User: The target is ribosome maturation factor RimM from Pedobacter rhizosphaerae, with this sequence: MKHEEAFYVGYITKTKGLKGEVQVFFEFDDYEQLDFDVVFADMNGKLVPYFVASAKLHPNKTGYFNFDDVDHIDKAQPLLKKKLYLPLSQMPEHDADEFFYTDLKGFTAVDETLGELGEILEVNEYPQQFVATVMYRETEILFPLNEDFIVEIDDEEKVLNLDLPEGLLDIYLSN
The starting design is this minibinder: QNFPWKSLEEFEEILQKQFNYLFSRYQILKEKVENGDFAAIKEFRRVINILYFLLNLYKIVKERFEKEEQQ

In silico complex, binder last:
Amino acid sequence: MKHEEAFYVGYITKTKGLKGEVQVFFEFDDYEQLDFDVVFADMNGKLVPYFVASAKLHPNKTGYFNFDDVDHIDKAQPLLKKKLYLPLSQMPEHDADEFFYTDLKGFTAVDETLGELGEILEVNEYPQQFVATVMYRETEILFPLNEDFIVEIDDEEKVLNLDLPEGLLDIYLSN
Amino acid sequence: QNFPWKSLEEFEEILQKQFNYLFSRYQILKEKVENGDFAAIKEFRRVINILYFLLNLYKIVKERFEKEEQQ
Repeated sequence: MKHEEAFYVGYITKTKGLKGEVQVFFEFDDYEQLDFDVVFADMNGKLVPYFVASAKLHPNKTGYFNFDDVDHIDKAQPLLKKKLYLPLSQMPEHDADEFFYTDLKGFTAVDETLGELGEILEVNEYPQQFVATVMYRETEILFPLNEDFIVEIDDEEKVLNLDLPEGLLDIYLSN
Repeated sequence: QNFPWKSLEEFEEILQKQFNYLFSRYQILKEKVENGDFAAIKEFRRVINILYFLLNLYKIVKERFEKEEQQ
């Protein structure tokens, strides 16, 4: 497992008891949605798999883990302070969407009907959707970002091609 | 800041007209999809996305006008 194929979830803070249980502090906010069957510990720059025998998750971003074959404190102590990762494929959809849409800040928005709208100045999350802001002909225009309105993302040219519905833009344009 | 509306009341009138139109389309499209007209699914999803956006836009614009009154 390479680091670009994984995402960081937290690190081991201390051992608990004598039977190899460890405490984990989570730095991934949605940690309670994650599946801890196998976690990857960063051992000197290499992601090493550890099979989770049990995991108890608590509020305040804390969890208690037992790993297969880590059944004594002597085996747990080398894991102290090690960073833990999960496969990128396990990232919850909402967290992946947040990353994807916020990265569109700075792209030039181009609508099929109106043409170039301008640079995306902000991307903010609201209930049920992400919203982009552009300055079009001295008017601040907000519009939703989602797969139904996005035609193409050109990452090389930093262009976002859109098909915005006519009724949406009419709110801003009084012809 | 650079919104085209002169007042919250002007925006609310414009928004209400657009919301009413889209909501009536939503009701028509919902019935079509429920009756198995799968060709209507794309338009149905687009109308739903717009309706949610109008609710968010109202909150954004209202908060901005209210902040200007406090300053």
How does it sit on the target?

Model: Mostly through its second helix. Binder F53 nestles among target V131, L142, F143, P144 and L168, with I50, L57 and I60 making nonpolar contacts nearby. Binder R45, R46 and R64 form salt bridges with target D148, D163 and E140, respectively. The binder's N-terminal loop lies along target E140 and Y172, and its first helix meets target I171. All structures and outcomes here are computed, and none comes from a binding measurement.

User: What does L22->T/N49->G do? Binder L22 has no lasting contact with the target, while N49 hydrogen-bonds to target Q129 and D148 and leans on F149.

Model: Predicted affinity rises, and this variant becomes the reference. G49 keeps only the backbone hydrogen bond to target Q129, and T22 stays off the interface. Removing the asparagine may let the helix settle closer, but neither edit is tested alone, so the credit cannot be assigned.

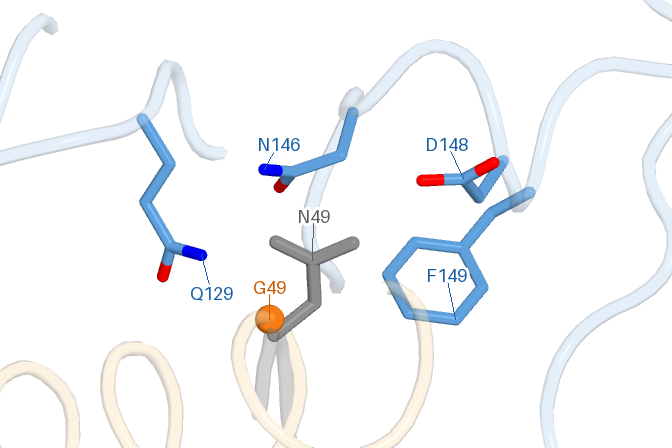
N49->G near target Q129, N146, D148 and F149, with the old side chain gray, the new one orange and target residues blue. Throughout, dashed lines are the polar contacts of just the one model drawn; some don't hold up in repeat predictions, and the text doesn't count them.

User: Binder I60 rests against target Y126 and L142. What about I60->V?

Model: Predicted affinity is essentially unchanged, so the reference stays. Valine reaches the same target residues, which suggests that isoleucine's extra carbon adds little here.

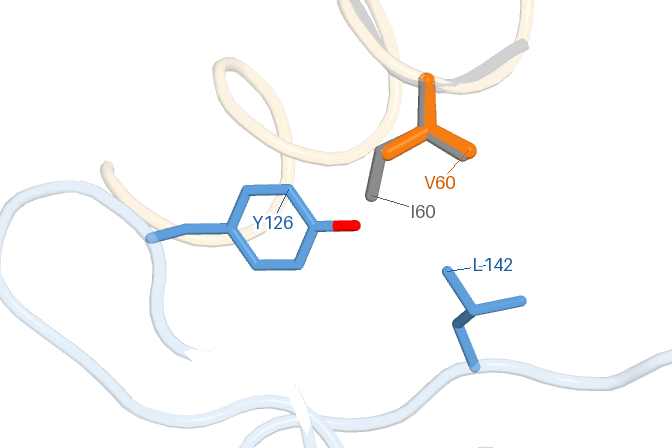
I60->V beside target Y126 and L142.

User: And F3->V/R64->L? Binder F3 lies on target E140 and L142, and R64 pairs with E140.

Model: This combination is predicted to destabilize the complex and is set aside. Neither new residue keeps a steady hold on the target. Valine is probably too short to replace the ring, and leucine cannot form a salt bridge. Either loss could be responsible.

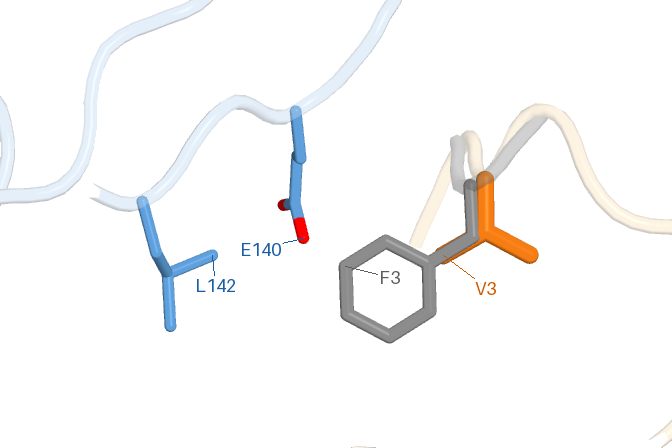
F3->V with target E140 and L142.

User: Binder R46 hydrogen-bonds to the backbone of target D148 and D163, forms a salt bridge with D163, and presses on D148 and F149. How does R46->H fare?

Model: Predicted affinity falls, and arginine stays. Histidine still touches target D148 and F149, but the hydrogen bonds and salt bridge disappear, as does the contact between binder I50 and target F149. Shorter and mostly uncharged, histidine seems unable to serve this acidic patch.

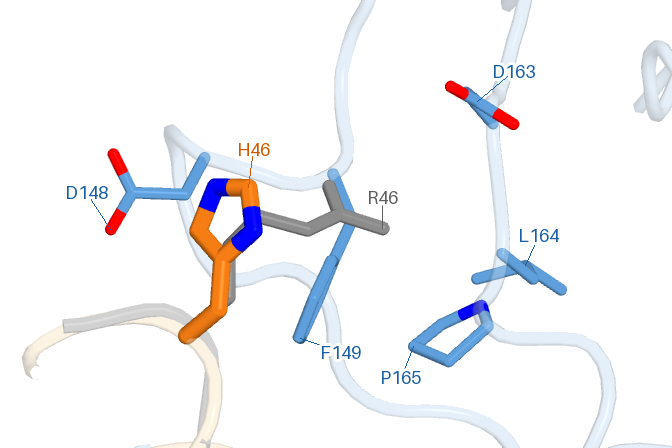
R46->H among target D148, F149, D163, L164 and P165.

User: What happens with I50->S/L57->Q? In the reference, binder I50 touches target F149 and P165, and L57 touches target L142 and I171.

Model: Predicted affinity decreases sharply, and the variant is dropped. No reliable bound arrangement emerges, so its contacts cannot be described. A plausible reason is that both edits put polar groups against a nonpolar surface, where they would give up water for little in return.

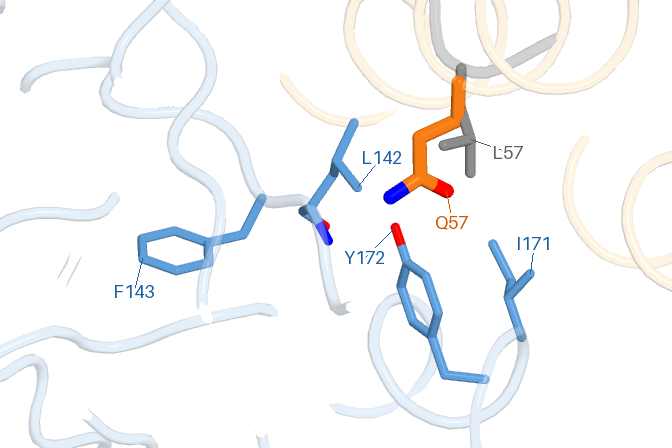
L57->Q, with the variant overlaid on the earlier design's pose, near target L142, F143, I171 and Y172.

User: Consider F3->Y/F53->M. Binder F3 meets target E140 and L142, while F53 fills the pocket of target V131, L142, F143, P144 and L168, its backbone bonded to Q129.

Model: The pair is expected to reduce affinity and is not kept. M53 retains the pocket contacts and the backbone bond, and also touches target Q129, but Y3 has no stable contact. Elsewhere, binder L54 gains target I171 and binder I50 loses target F149. The cost could come from the loosened loop or from replacing a rigid ring with flexible methionine.

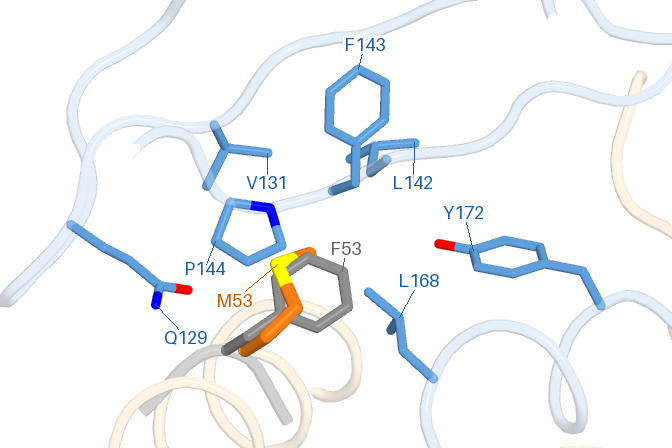
F53->M amid target Q129, V131, L142, F143, P144, L168 and Y172.

User: Binder Y52 lies against target Q128. What does Y52->Q do?

Model: It leaves predicted affinity about where it was, and the reference holds. Glutamine hydrogen-bonds to target Q128, apparently an even trade for the ring's packing. A new hydrogen bond need not help when water can supply a similar one.

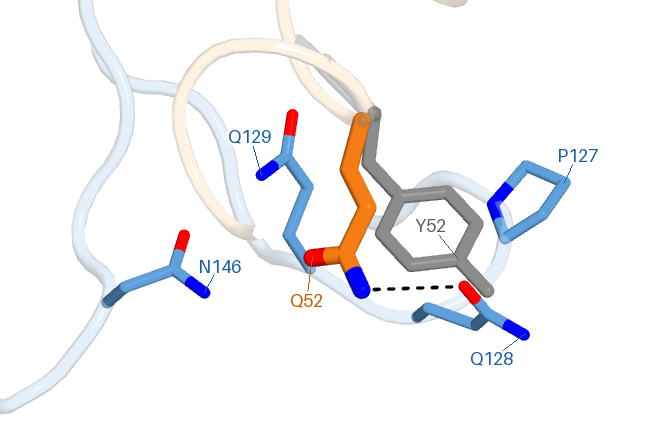
Y52->Q near target P127, Q128, Q129 and N146.

User: What about L57->Q alone, replacing the leucine that touches target L142 and I171?

Model: Predicted affinity decreases, so leucine remains. Q57 hydrogen-bonds to target Y172 but gives up the leucine's packing. Binder F3 shifts from target L142 to Y172, and binder I50 loses target F149. The new bond probably cannot repay the lost nonpolar contact. The decline is smaller than with I50->S/L57->Q, suggesting that serine adds to the cost there.

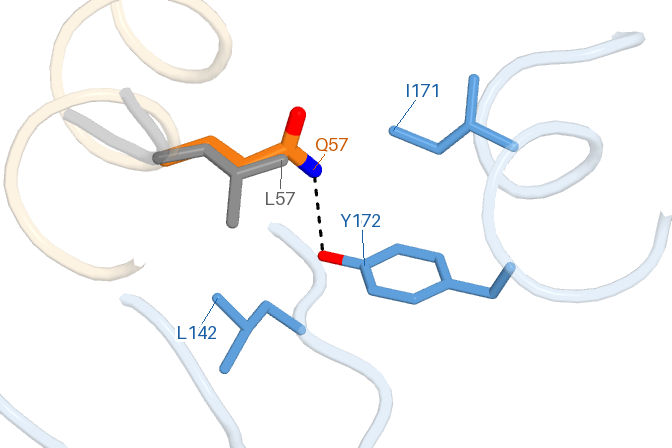
L57->Q beside target L142, I171 and Y172.

User: How does R64->D turn out, given the salt bridge from binder R64 to target E140?

Model: It is predicted to destabilize the complex and is not carried forward. Aspartate makes no lasting contact, and its negative charge may repel target E140. Since leucine here also loses the bridge in a variant with lower predicted affinity, that charge pair looks worth keeping.

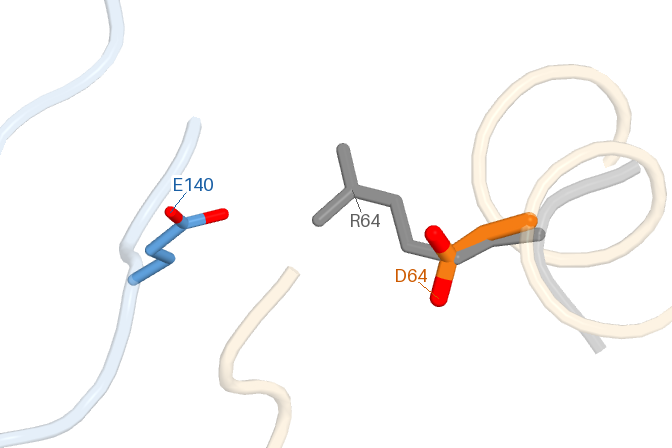
R64->D with target E140.

User: Binder I50 sits against target F149 and P165. What comes of I50->F?

Model: This edit is predicted to stabilize the complex, and the variant is the new reference, carrying L22->T/N49->G/I50->F. The phenylalanine keeps target P165 and trades F149 for L168, which also borders binder F53. The larger ring likely fills this nonpolar area more completely.

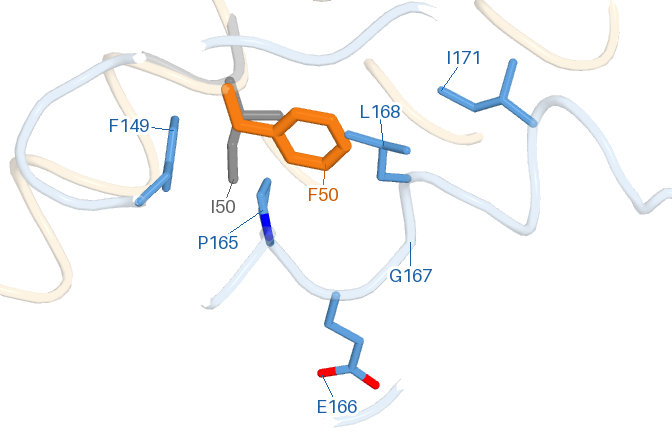
I50->F near target F149, P165, E166, G167, L168 and I171.

User: And I14->V/I60->A? Binder I14 contacts target I171, and I60 contacts target Y126 and L142.

Model: There is little change in predicted affinity, and the reference stands. V14 still meets target I171, while A60 keeps Y126 and loses L142. Together with I60->V, this suggests that position 60 needs little bulk.

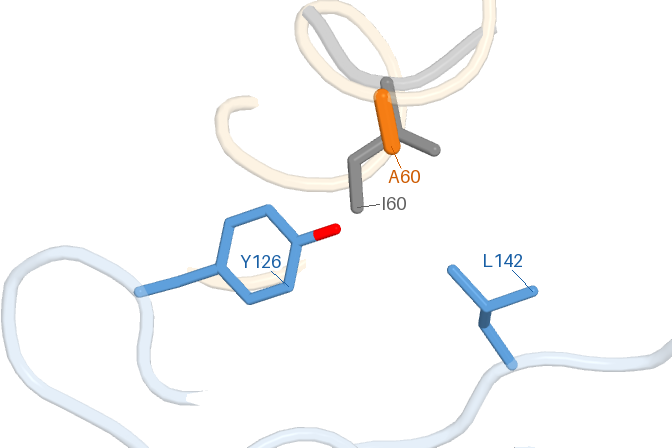
I60->A beside target Y126 and L142.

User: What of N2->D/F53->Y? Binder N2 makes a backbone-to-backbone hydrogen bond with target E140, and F53 occupies the pocket around target L142, F143 and P144.

Model: Predicted affinity holds roughly steady, so neither edit is adopted. D2 keeps the backbone bond and touches target M135. Y53 stays in the pocket, losing target V131 but hydrogen-bonding to Y172 and the backbone of L142. Those bonds may just offset the cost of burying a hydroxyl.

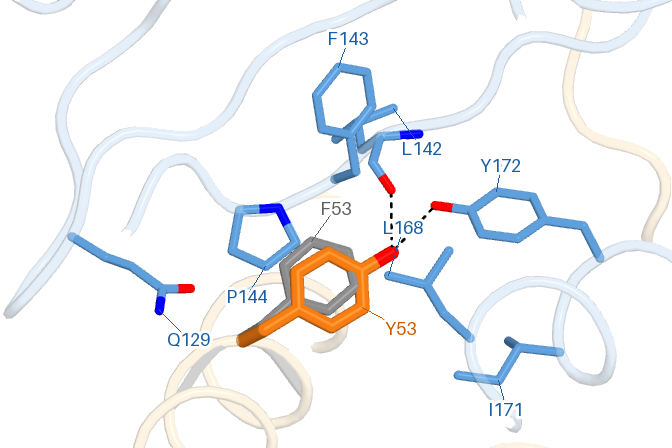
F53->Y amid target Q129, L142, F143, P144, L168, I171 and Y172.

User: How about N2->H/F3->L, where binder N2 bonds to the backbone of target E140, and F3 covers E140 and L142?

Model: The variant matches the reference closely in predicted affinity and does not replace it. H2 preserves the backbone bond, which needs no particular side chain, and touches target M135. L3 retains target E140 but not L142. Unlike valine or tyrosine, leucine stays in contact, which may be enough.

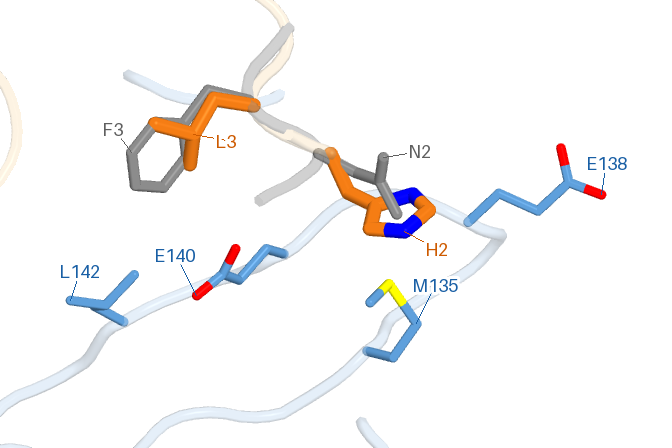
N2->H/F3->L near target M135, E138, E140 and L142.

User: Binder F50 lies on target P165 and L168, and Y52 on target Q128. What does F50->V/Y52->M do?

Model: Predicted affinity falls, and the reference is retained. V50 touches only target P165, which binder R46 now meets too, while M52 keeps target Q128. Losing L168 is the likelier cause, given the predicted gain from I50->F and the tolerance for Y52->Q, though this variant does not separate the edits.

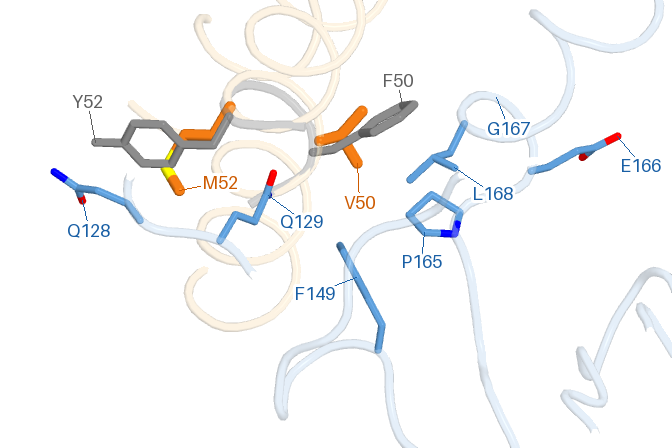
F50->V/Y52->M with target Q128, Q129, F149, P165, E166, G167 and L168.

User: What about Y52->E, replacing the tyrosine against target Q128?

Model: No clear shift in predicted affinity results, so tyrosine stays. Glutamate also rests on target Q128, although binder R46 stops packing against target D148. Position 52 seems to lie at the rim, where water can accommodate a charge.

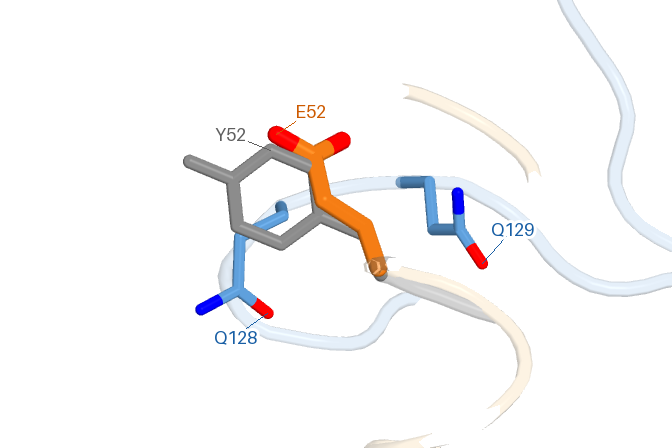
Y52->E beside target Q128 and Q129.

User: And L15->W/F53->W? Binder L15 only grazes target I171, while F53 sits among target V131, L142, F143, P144 and L168.

Model: Predicted affinity is about the same, and the reference is unchanged. W15 finds no steady partner. W53 loses target V131, reaches I171 and Y172, and hydrogen-bonds to the backbone of L142. Meanwhile binder L57 loses target L142, and binder R46 no longer packs against target D148. The pocket appears to accept a larger ring, with gains and losses perhaps cancelling.

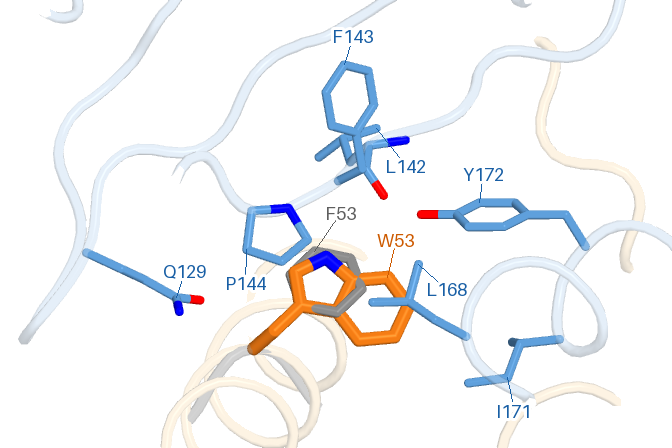
F53->W amid target Q129, L142, F143, P144, L168, I171 and Y172.

User: What does Y52->F do to the tyrosine's contact with target Q128?

Model: The edit is about neutral for predicted affinity and is not adopted. Phenylalanine lies against target Q128 too, so the hydroxyl appears dispensable.

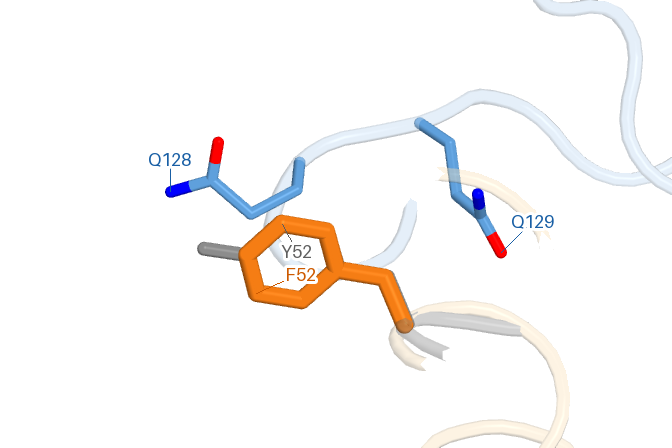
Y52->F beside target Q128 and Q129.

User: Which design is best overall?

Model: The one carrying L22->T/N49->G/I50->F. Its predicted affinity is far higher than the starting design's, and its interface is modelled with confidence. Its sequence is: QNFPWKSLEEFEEILQKQFNYTFSRYQILKEKVENGDFAAIKEFRRVIGFLYFLLNLYKIVKERFEKEEQQ

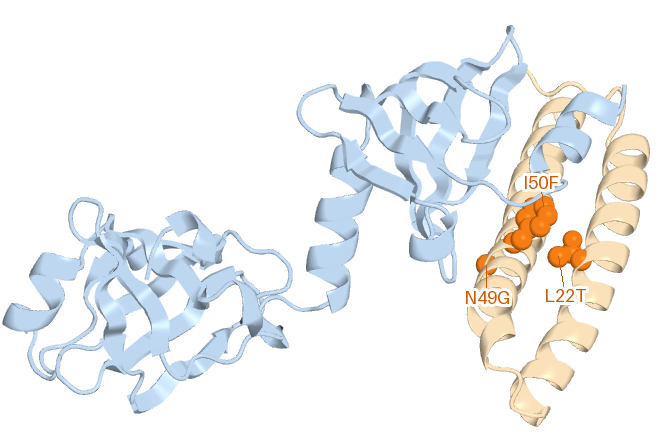
The whole final complex, with the target pale blue, the binder pale orange and side chains that differ from the start as orange spheres.

User: What does this target want from a binder?

Model: The predictions favor a nonpolar core flanked by positive charges. In the core, they favor phenylalanine at binder position 50 against target P165 and L168, an aromatic ring at 53 in the pocket around target L142, F143 and P144, and leucine at 57 against target L142 and I171. On the flanks, they favor arginine at 46 for target D163 and at 64 for target E140.

Glycine at binder position 49 is favored together with threonine at 22, and phenylalanine or leucine keeps position 3 in contact. Binder positions 2, 52 and 60 accept varied side chains. Binder W5, R45 and N56 also contact the target, but no variant tests them.

The predictions argue against glutamine at binder position 57, histidine at 46 and an acid at 64, and, less directly, against small or polar residues at 50. Extra hydrogen bonds bring no clear predicted gain in these variants, so giving up core packing to make one is best avoided.